A binder for this site must pair with a chemically mixed surface, where aromatic rings and prolines lie among charged side chains and exposed backbone. Covering the nonpolar groups is favorable, but each polar group buried with them gives up water and needs a partner in return. The surface belongs to a proteinase inhibitor I42 chagasin domain-containing protein from Betaproteobacteria, and the binder is a helical miniprotein of 70 residues.

Target sequence: MSPSRALAVALTALAVAACSSNPAADPWNRAPIVRNTDASIEGRSETVKRGDTLAVHLESNPSTGYRWELTRLAGAAVAQIGIPDYQPETAAGVPRIGAPGHTTFRFRAMQPGTSSIELALRRPWETGVAPAKTVRFEISVP

Starting binder: DDYYRRYSRYYIRNLIERLRELRRRARRGEDPRRLRREKREVLDDFLAARRYFTPEEIREFRREQRRVFQ

A model of the two together, with the target as the first chain:
Amino acid sequence: MSPSRALAVALTALAVAACSSNPAADPWNRAPIVRNTDASIEGRSETVKRGDTLAVHLESNPSTGYRWELTRLAGAAVAQIGIPDYQPETAAGVPRIGAPGHTTFRFRAMQPGTSSIELALRRPWETGVAPAKTVRFEISVP
Amino acid sequence: DDYYRRYSRYYIRNLIERLRELRRRARRGEDPRRLRREKREVLDDFLAARRYFTPEEIREFRREQRRVFQ
Repeated sequence: MSPSRALAVALTALAVAACSSNPAADPWNRAPIVRNTDASIEGRSETVKRGDTLAVHLESNPSTGYRWELTRLAGAAVAQIGIPDYQPETAAGVPRIGAPGHTTFRFRAMQPGTSSIELALRRPWETGVAPAKTVRFEISVP
Repeated sequence: DDYYRRYSRYYIRNLIERLRELRRRARRGEDPRRLRREKREVLDDFLAARRYFTPEEIREFRREQRRVFQ
């Protein structure tokens, strides 16, 4: 799978730069930061400055067959960066089979506006079954 | 490797460990009717997700499935 994350970011940034005076010369231009959150973001709207990333860390246990998936990304304010990353709990550098770990979704703020996001915990082979859990939130980009 | 491949690998490793635990319980003399029922549950879980596993992982699962009562 090609890393299409960079292409989406470049296209969005070029469009913004082409439409306005170069915002990179703005004295507020700063190093991007990563903000970390978890399932407590449910039902909330988080403000994320353009260029920054919101990382959503969700408890995950693949031994159960349940997998977090991005089921909705509405609006053009953010883009998902890459694919989700699963980090198992480890002991002495060895993954502990059966122990819970975390899955992380990352969203970069690309342009002003609002995006709505739904993450769902499901078994991919169980069609027509409601997710075991959902996390729904918004990201507002000034 | 990617999230989906790693996820599937962790899942089938757990299914195989469930078979190995059933074998240990059988060797300790636990009731075979209960063990057969639980083995069927592991097989059902495996079959539901089979298309997400590699041929090598499937072969290992099948080997452990056969060994439960040996």

All structures and binding outcomes described here come from computation rather than measurement. Mutations are always in the binder, and each mutant is made from, and compared with, the best design so far.

## Mutant 1: A48F

Following A48F, the target is predicted to be bound less well than by the starting design. Ala48, on binder helix 2, only grazes target Trp125. With phenylalanine, no reliable binding mode emerges, suggesting too little room for a ring. Alanine stays.

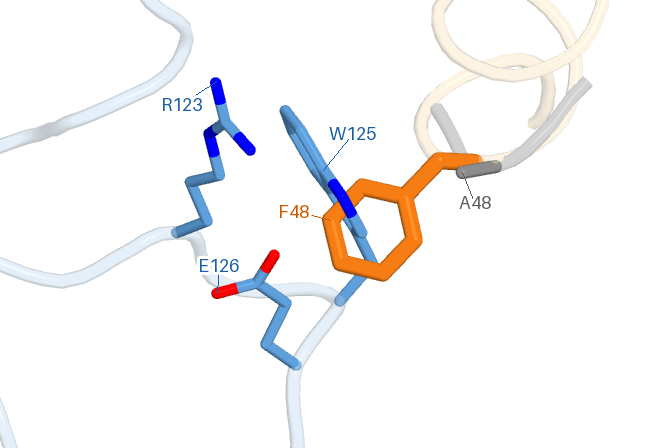
A48F overlaid on the earlier pose, with the old side chain gray, the new one orange, and target Arg123, Trp125 and Glu126 blue. Throughout, dashed lines are the polar contacts of just the one model drawn; a bond that most other predictions lack is treated as absent in the text.

## Mutant 2: D2W

With D2W, predicted binding goes down. Asp2, in the binder's N-terminal loop, rests against target Ile83. Tryptophan might seem a better neighbor for isoleucine, but the mutant cannot be placed with confidence, and the contacts do not say why. Aspartate is retained.

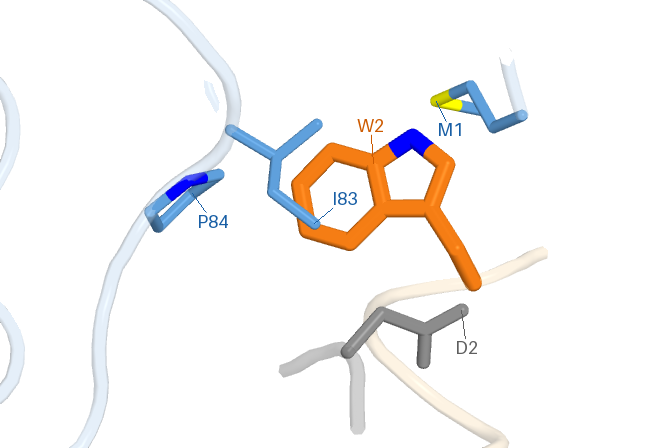
D2W overlaid on the earlier pose, near target Ile83 and Pro84.

## Mutant 3: R13V

R13V renders the modelled binder stickier toward the target. Arg13, on binder helix 1, lies against target Ile97, which valine scarcely reaches. Since contact diminishes, the gain may instead come from removing a flexible, charged group beside a nonpolar one. The mutation is carried forward.

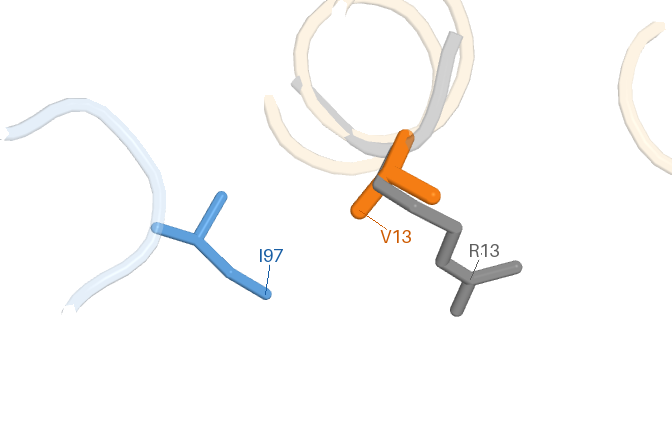
R13V beside target Ile97.

## Mutant 4: Y3L/R50K/Y52E

Engineered into the best design so far, Y3L/R50K/Y52E tightens predicted binding. On helix 1, Leu3 lies against target Pro84 and Tyr86 but lacks tyrosine's hydrogen bond to the target Trp68 backbone. On helix 2, neither residue at position 50 makes lasting contact, while Glu52 gives up target Pro124, keeps Trp125 and forms a salt bridge with Arg67.

Elsewhere, binder Ser8 gains a hydrogen bond to target Arg67 and binder Asn14 to the target Ser63 backbone, while binder Tyr11 loses contact with Ser63. All three mutations are kept, and none can be credited alone.

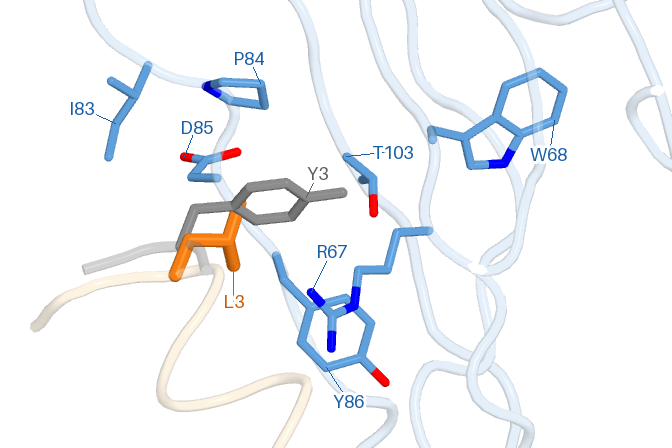
Y3L among target Trp68, Pro84, Tyr86 and Thr103.

## Mutant 5: A49F

Following A49F, the target is expected to be bound far more weakly. Ala49, on helix 2, sits against target Trp125, and phenylalanine leaves no dependable model of the complex. The methyl group probably allows a close approach that a ring obstructs, and alanine stays.

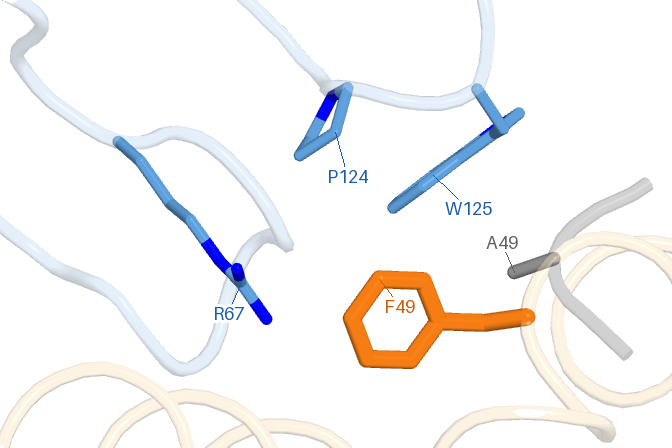
A49F near target Arg67, Pro124 and Trp125.

## Mutant 6: N14D/A49Y/E52I

For N14D/A49Y/E52I, computed binding falls steeply. Beforehand, binder Asn14 bonds to the target Ser63 backbone, Ala49 meets target Trp125, and Glu52 pairs with target Arg67. The mutations respectively remove a hydrogen-bond donor, add bulk and delete a charge. No reliable complex results, and the set is discarded without revealing which is responsible.

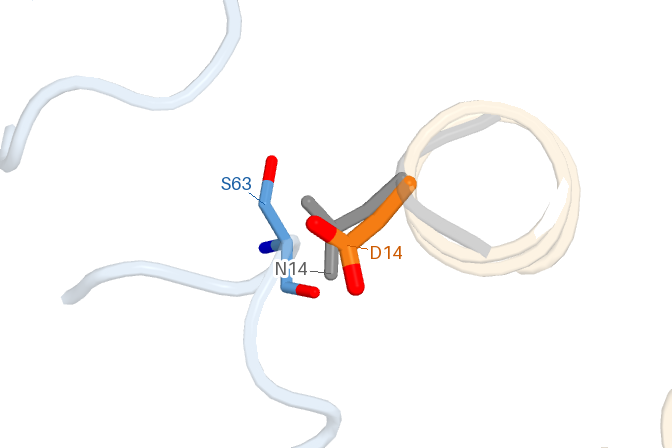
N14D overlaid on the earlier pose, beside target Ser63.

## Mutant 7: A48L

A48L makes the binder much less sticky in the prediction and is dropped. Leucine, like alanine, only brushes target Trp125, so the contacts do not explain the loss. Taken with A48F, it suggests that bulk is unwelcome here.

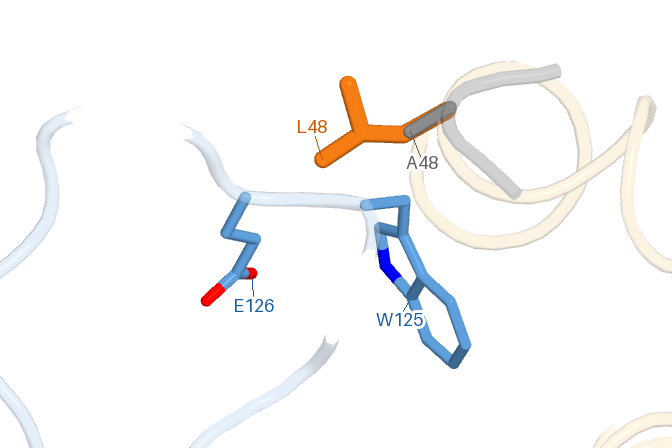
A48L near target Trp125 and Glu126.

## Mutant 8: E52Q

Introduced into the best design so far, E52Q greatly loosens predicted binding. Binder Glu52 pairs with target Arg67 and leans on Trp125. Glutamine has nearly the same shape without the charge, yet leaves the binder's placement uncertain. This alone does not establish that a charge is required, but glutamate stays.

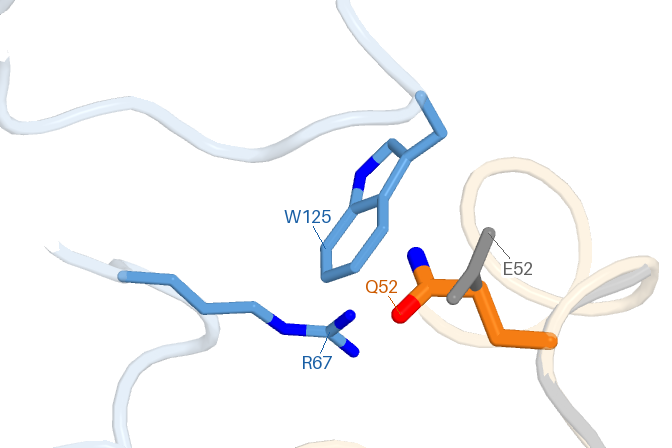
E52Q overlaid on the earlier pose, near target Arg67 and Trp125.

## Mutant 9: Y10R

After Y10R, the target is predicted to be held far less well. Tyr10, on helix 1, covers target Pro62, Tyr86 and Ile97, whereas arginine yields no trustworthy arrangement. This largely nonpolar patch probably suits a ring better than a strongly hydrated cation. Tyrosine is retained.

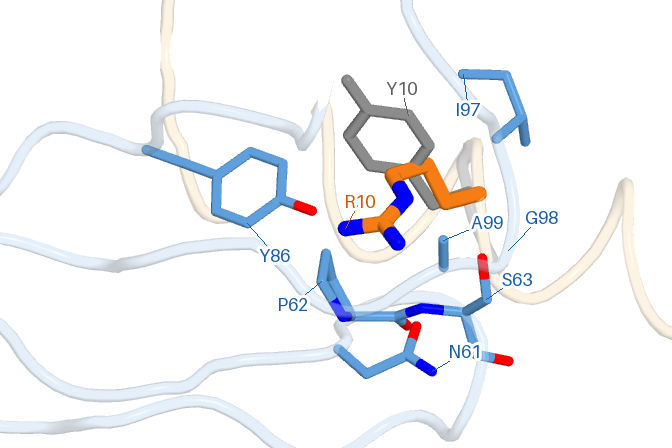
Y10R overlaid on the earlier pose, near target Pro62, Tyr86 and Ile97.

## Mutant 10: Y7M

With Y7M, predicted binding goes up. Tyr7, on helix 1, nestles among target Pro62, Arg67 and Tyr86 and hydrogen-bonds to Thr103. Methionine keeps the same packing partners without that bond, perhaps because its flexible chain fits the space better than a rigid ring. Met7 is carried forward.

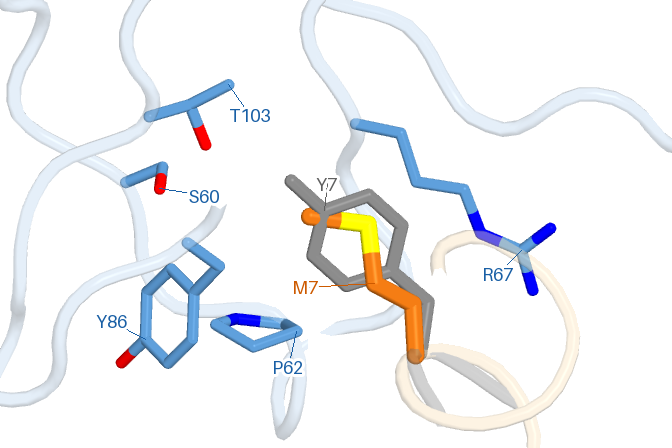
Y7M among target Pro62, Arg67, Tyr86 and Thr103.

## Mutant 11: L3Y

The reversion L3Y renders the modelled binder stickier. Tyrosine keeps leucine's contacts with target Pro84 and Tyr86, reaches Thr103 and restores the hydrogen bond to the Trp68 backbone. Binder Arg6 also gains a bond to the target Tyr86 backbone, while binder Tyr4 leaves target Arg67.

Tyrosine, able both to pack and to bond, is kept. Mutant 4 may have improved despite its leucine, although neighboring position 7 has since changed.

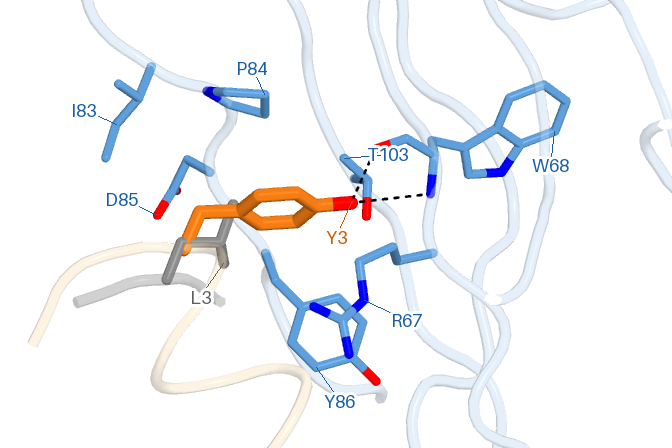
L3Y among target Trp68, Pro84, Tyr86 and Thr103.

## Mutant 12: Y11K

Built into the best design so far, Y11K severely loosens computed binding. Tyr11, on helix 1, lies across target Thr64, Gly65 and Trp125. Lysine gives no reliable complex, plausibly because a narrow, charged chain cannot replace a flat aromatic face. Tyrosine stays.

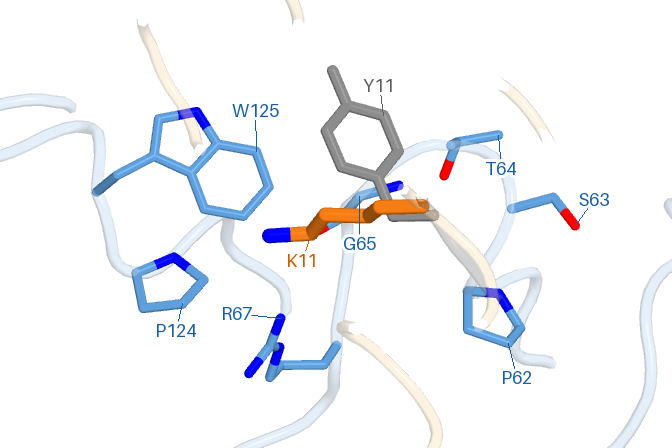
Y11K overlaid on the earlier pose, near target Thr64, Gly65 and Trp125.

## Mutant 13: E52V

Following E52V, the target is expected to be bound about as well as before. Valine loses the salt bridge to target Arg67 but still meets Trp125. Meanwhile binder Tyr4 packs against that arginine and gains a backbone hydrogen bond with it, possibly compensating. The salt bridge thus appears dispensable, leaving the glutamine result unexplained. With no clear gain, Glu52 remains.

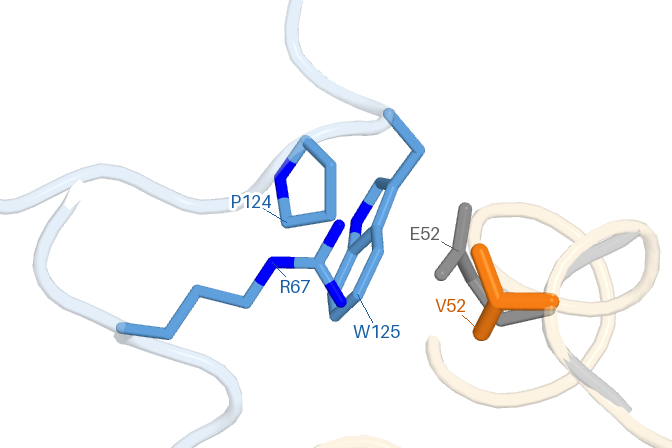
E52V near target Arg67, Pro124 and Trp125.

## Mutant 14: Y11L

With Y11L, predicted binding drops sharply. Leucine retains tyrosine's contacts with target Gly65 and Trp125 but loses Thr64. Hydrophobicity alone seems insufficient without the ring's breadth and reach, and the mutation is discarded.

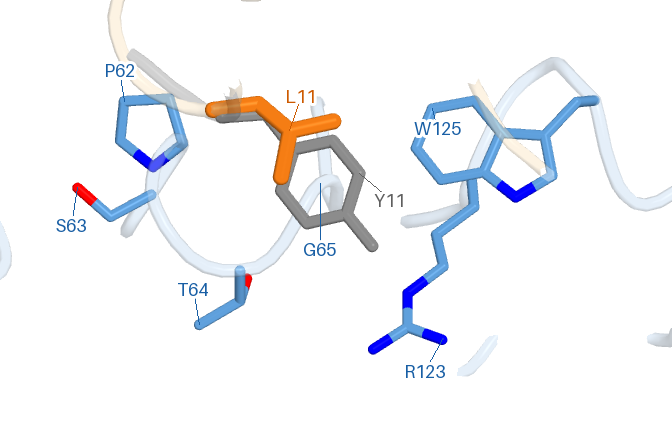
Y11L near target Thr64, Gly65 and Trp125.

## Mutant 15: Y11R

Y11R leaves the modelled binder far less sticky. Arginine offers a planar group that could in principle stack on target Trp125, but no convincing arrangement replaces tyrosine's contacts with Thr64, Gly65 and Trp125. All three substitutions point toward a neutral aromatic residue, and Tyr11 stays.

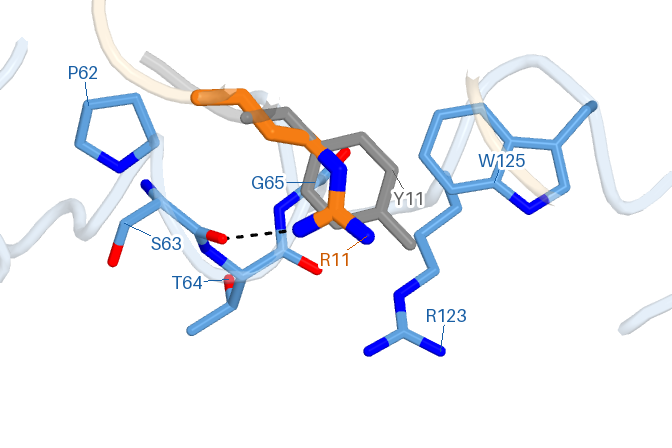
Y11R near target Thr64, Gly65, Arg123 and Trp125.

## Mutant 16: A49L

Engineered into the best design so far, A49L greatly weakens predicted binding. Where alanine fits against target Trp125, leucine leaves the complex unresolved. As with phenylalanine, crowding is the likely cause, and alanine is retained.

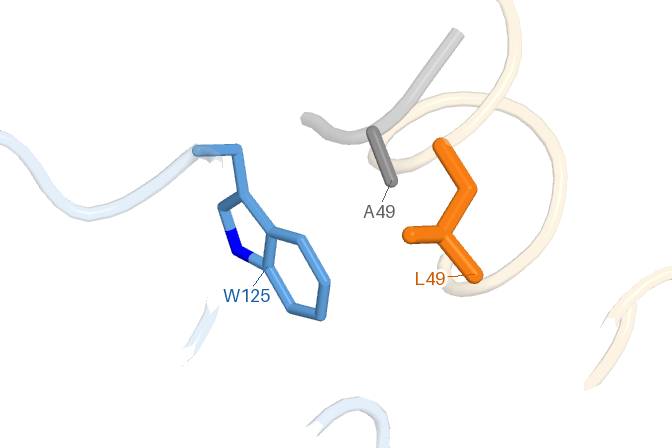
A49L beside target Trp125.

## Mutant 17: R6P

Following R6P, the target is predicted to be bound less well. Arg6, on helix 1, hydrogen-bonds to the target Tyr86 backbone. Proline makes no persistent contact, although binder Tyr4 returns to target Arg67. Lacking an amide hydrogen, proline may disturb the helix itself, and it is not adopted.

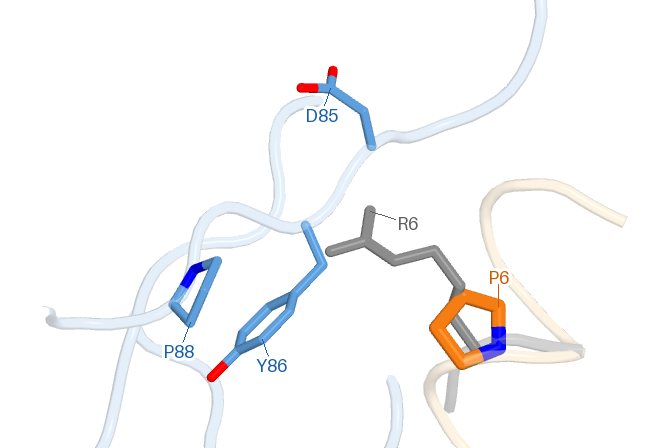
R6P near target Asp85, Tyr86 and Pro88.

## Mutant 18: A48I

For A48I, computed binding goes far down. Isoleucine presses on target Trp125, which alanine only skims, but the binder shifts and its Asn14 loses the bond to the target Ser63 backbone. Added local contact apparently costs the fit elsewhere, and alanine stays.

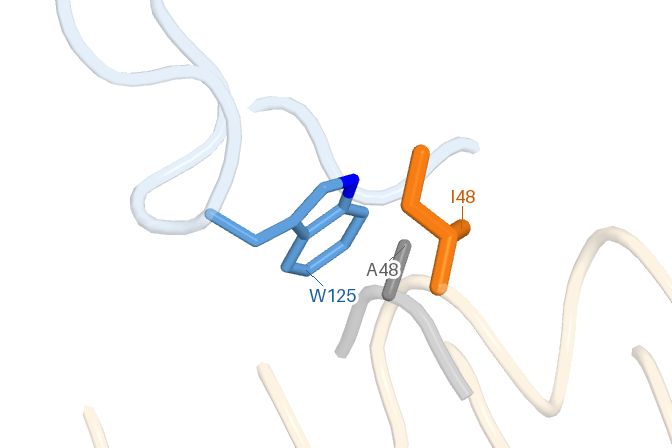
A48I beside target Trp125.

## Mutant 19: R6A

R6A renders the modelled binder about as sticky as before. Like proline, alanine loses the bond to the target Tyr86 backbone and makes no lasting contact, but it suits a helix. Proline's penalty therefore probably reflects backbone disruption more than the missing bond. Arg6 is retained.

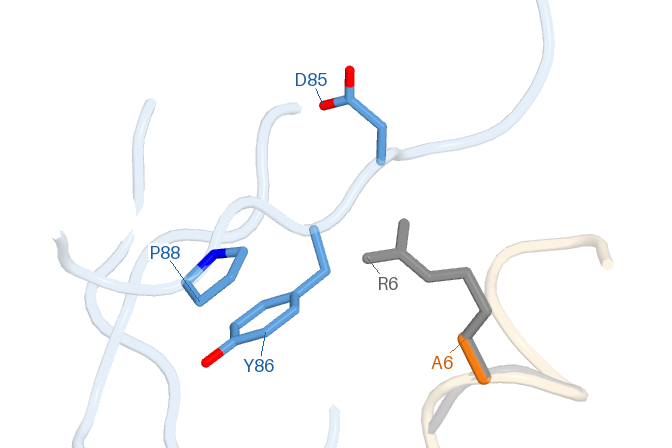
R6A near target Asp85, Tyr86 and Pro88.

## The final design

The best design overall is mutant 11, which differs from the start by Y7M/R13V/R50K/Y52E. It is predicted to bind far better than the starting design, through a confidently modelled interface.

Final binder: DDYYRRMSRYYIVNLIERLRELRRRARRGEDPRRLRREKREVLDDFLAAKREFTPEEIREFRREQRRVFQ

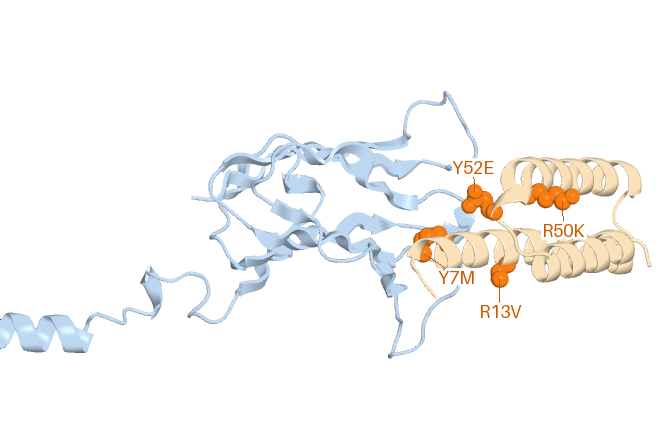
The final complex, with the target pale blue, the binder pale orange and side chains that differ from the start as orange spheres.

The predictions favor an interface carried mainly by binder helix 1. They prefer tyrosine at position 3, bonding to the target Trp68 backbone, at position 10, covering target Pro62 and Tyr86, and at position 11, spanning target Thr64, Gly65 and Trp125. Flexible methionine is preferred to tyrosine at position 7, and valine to arginine at position 13. Binder Ser8 and Asn14 supply hydrogen bonds, though neither is tested alone.

On helix 2, facing target Trp125, the predictions favor alanine at positions 48 and 49 and accept glutamate or valine, but not glutamine, at position 52. They disfavor enlarging either alanine, replacing Tyr10 or Tyr11 with a cation, reducing Tyr11 to leucine, and placing tryptophan at position 2 or proline at position 6.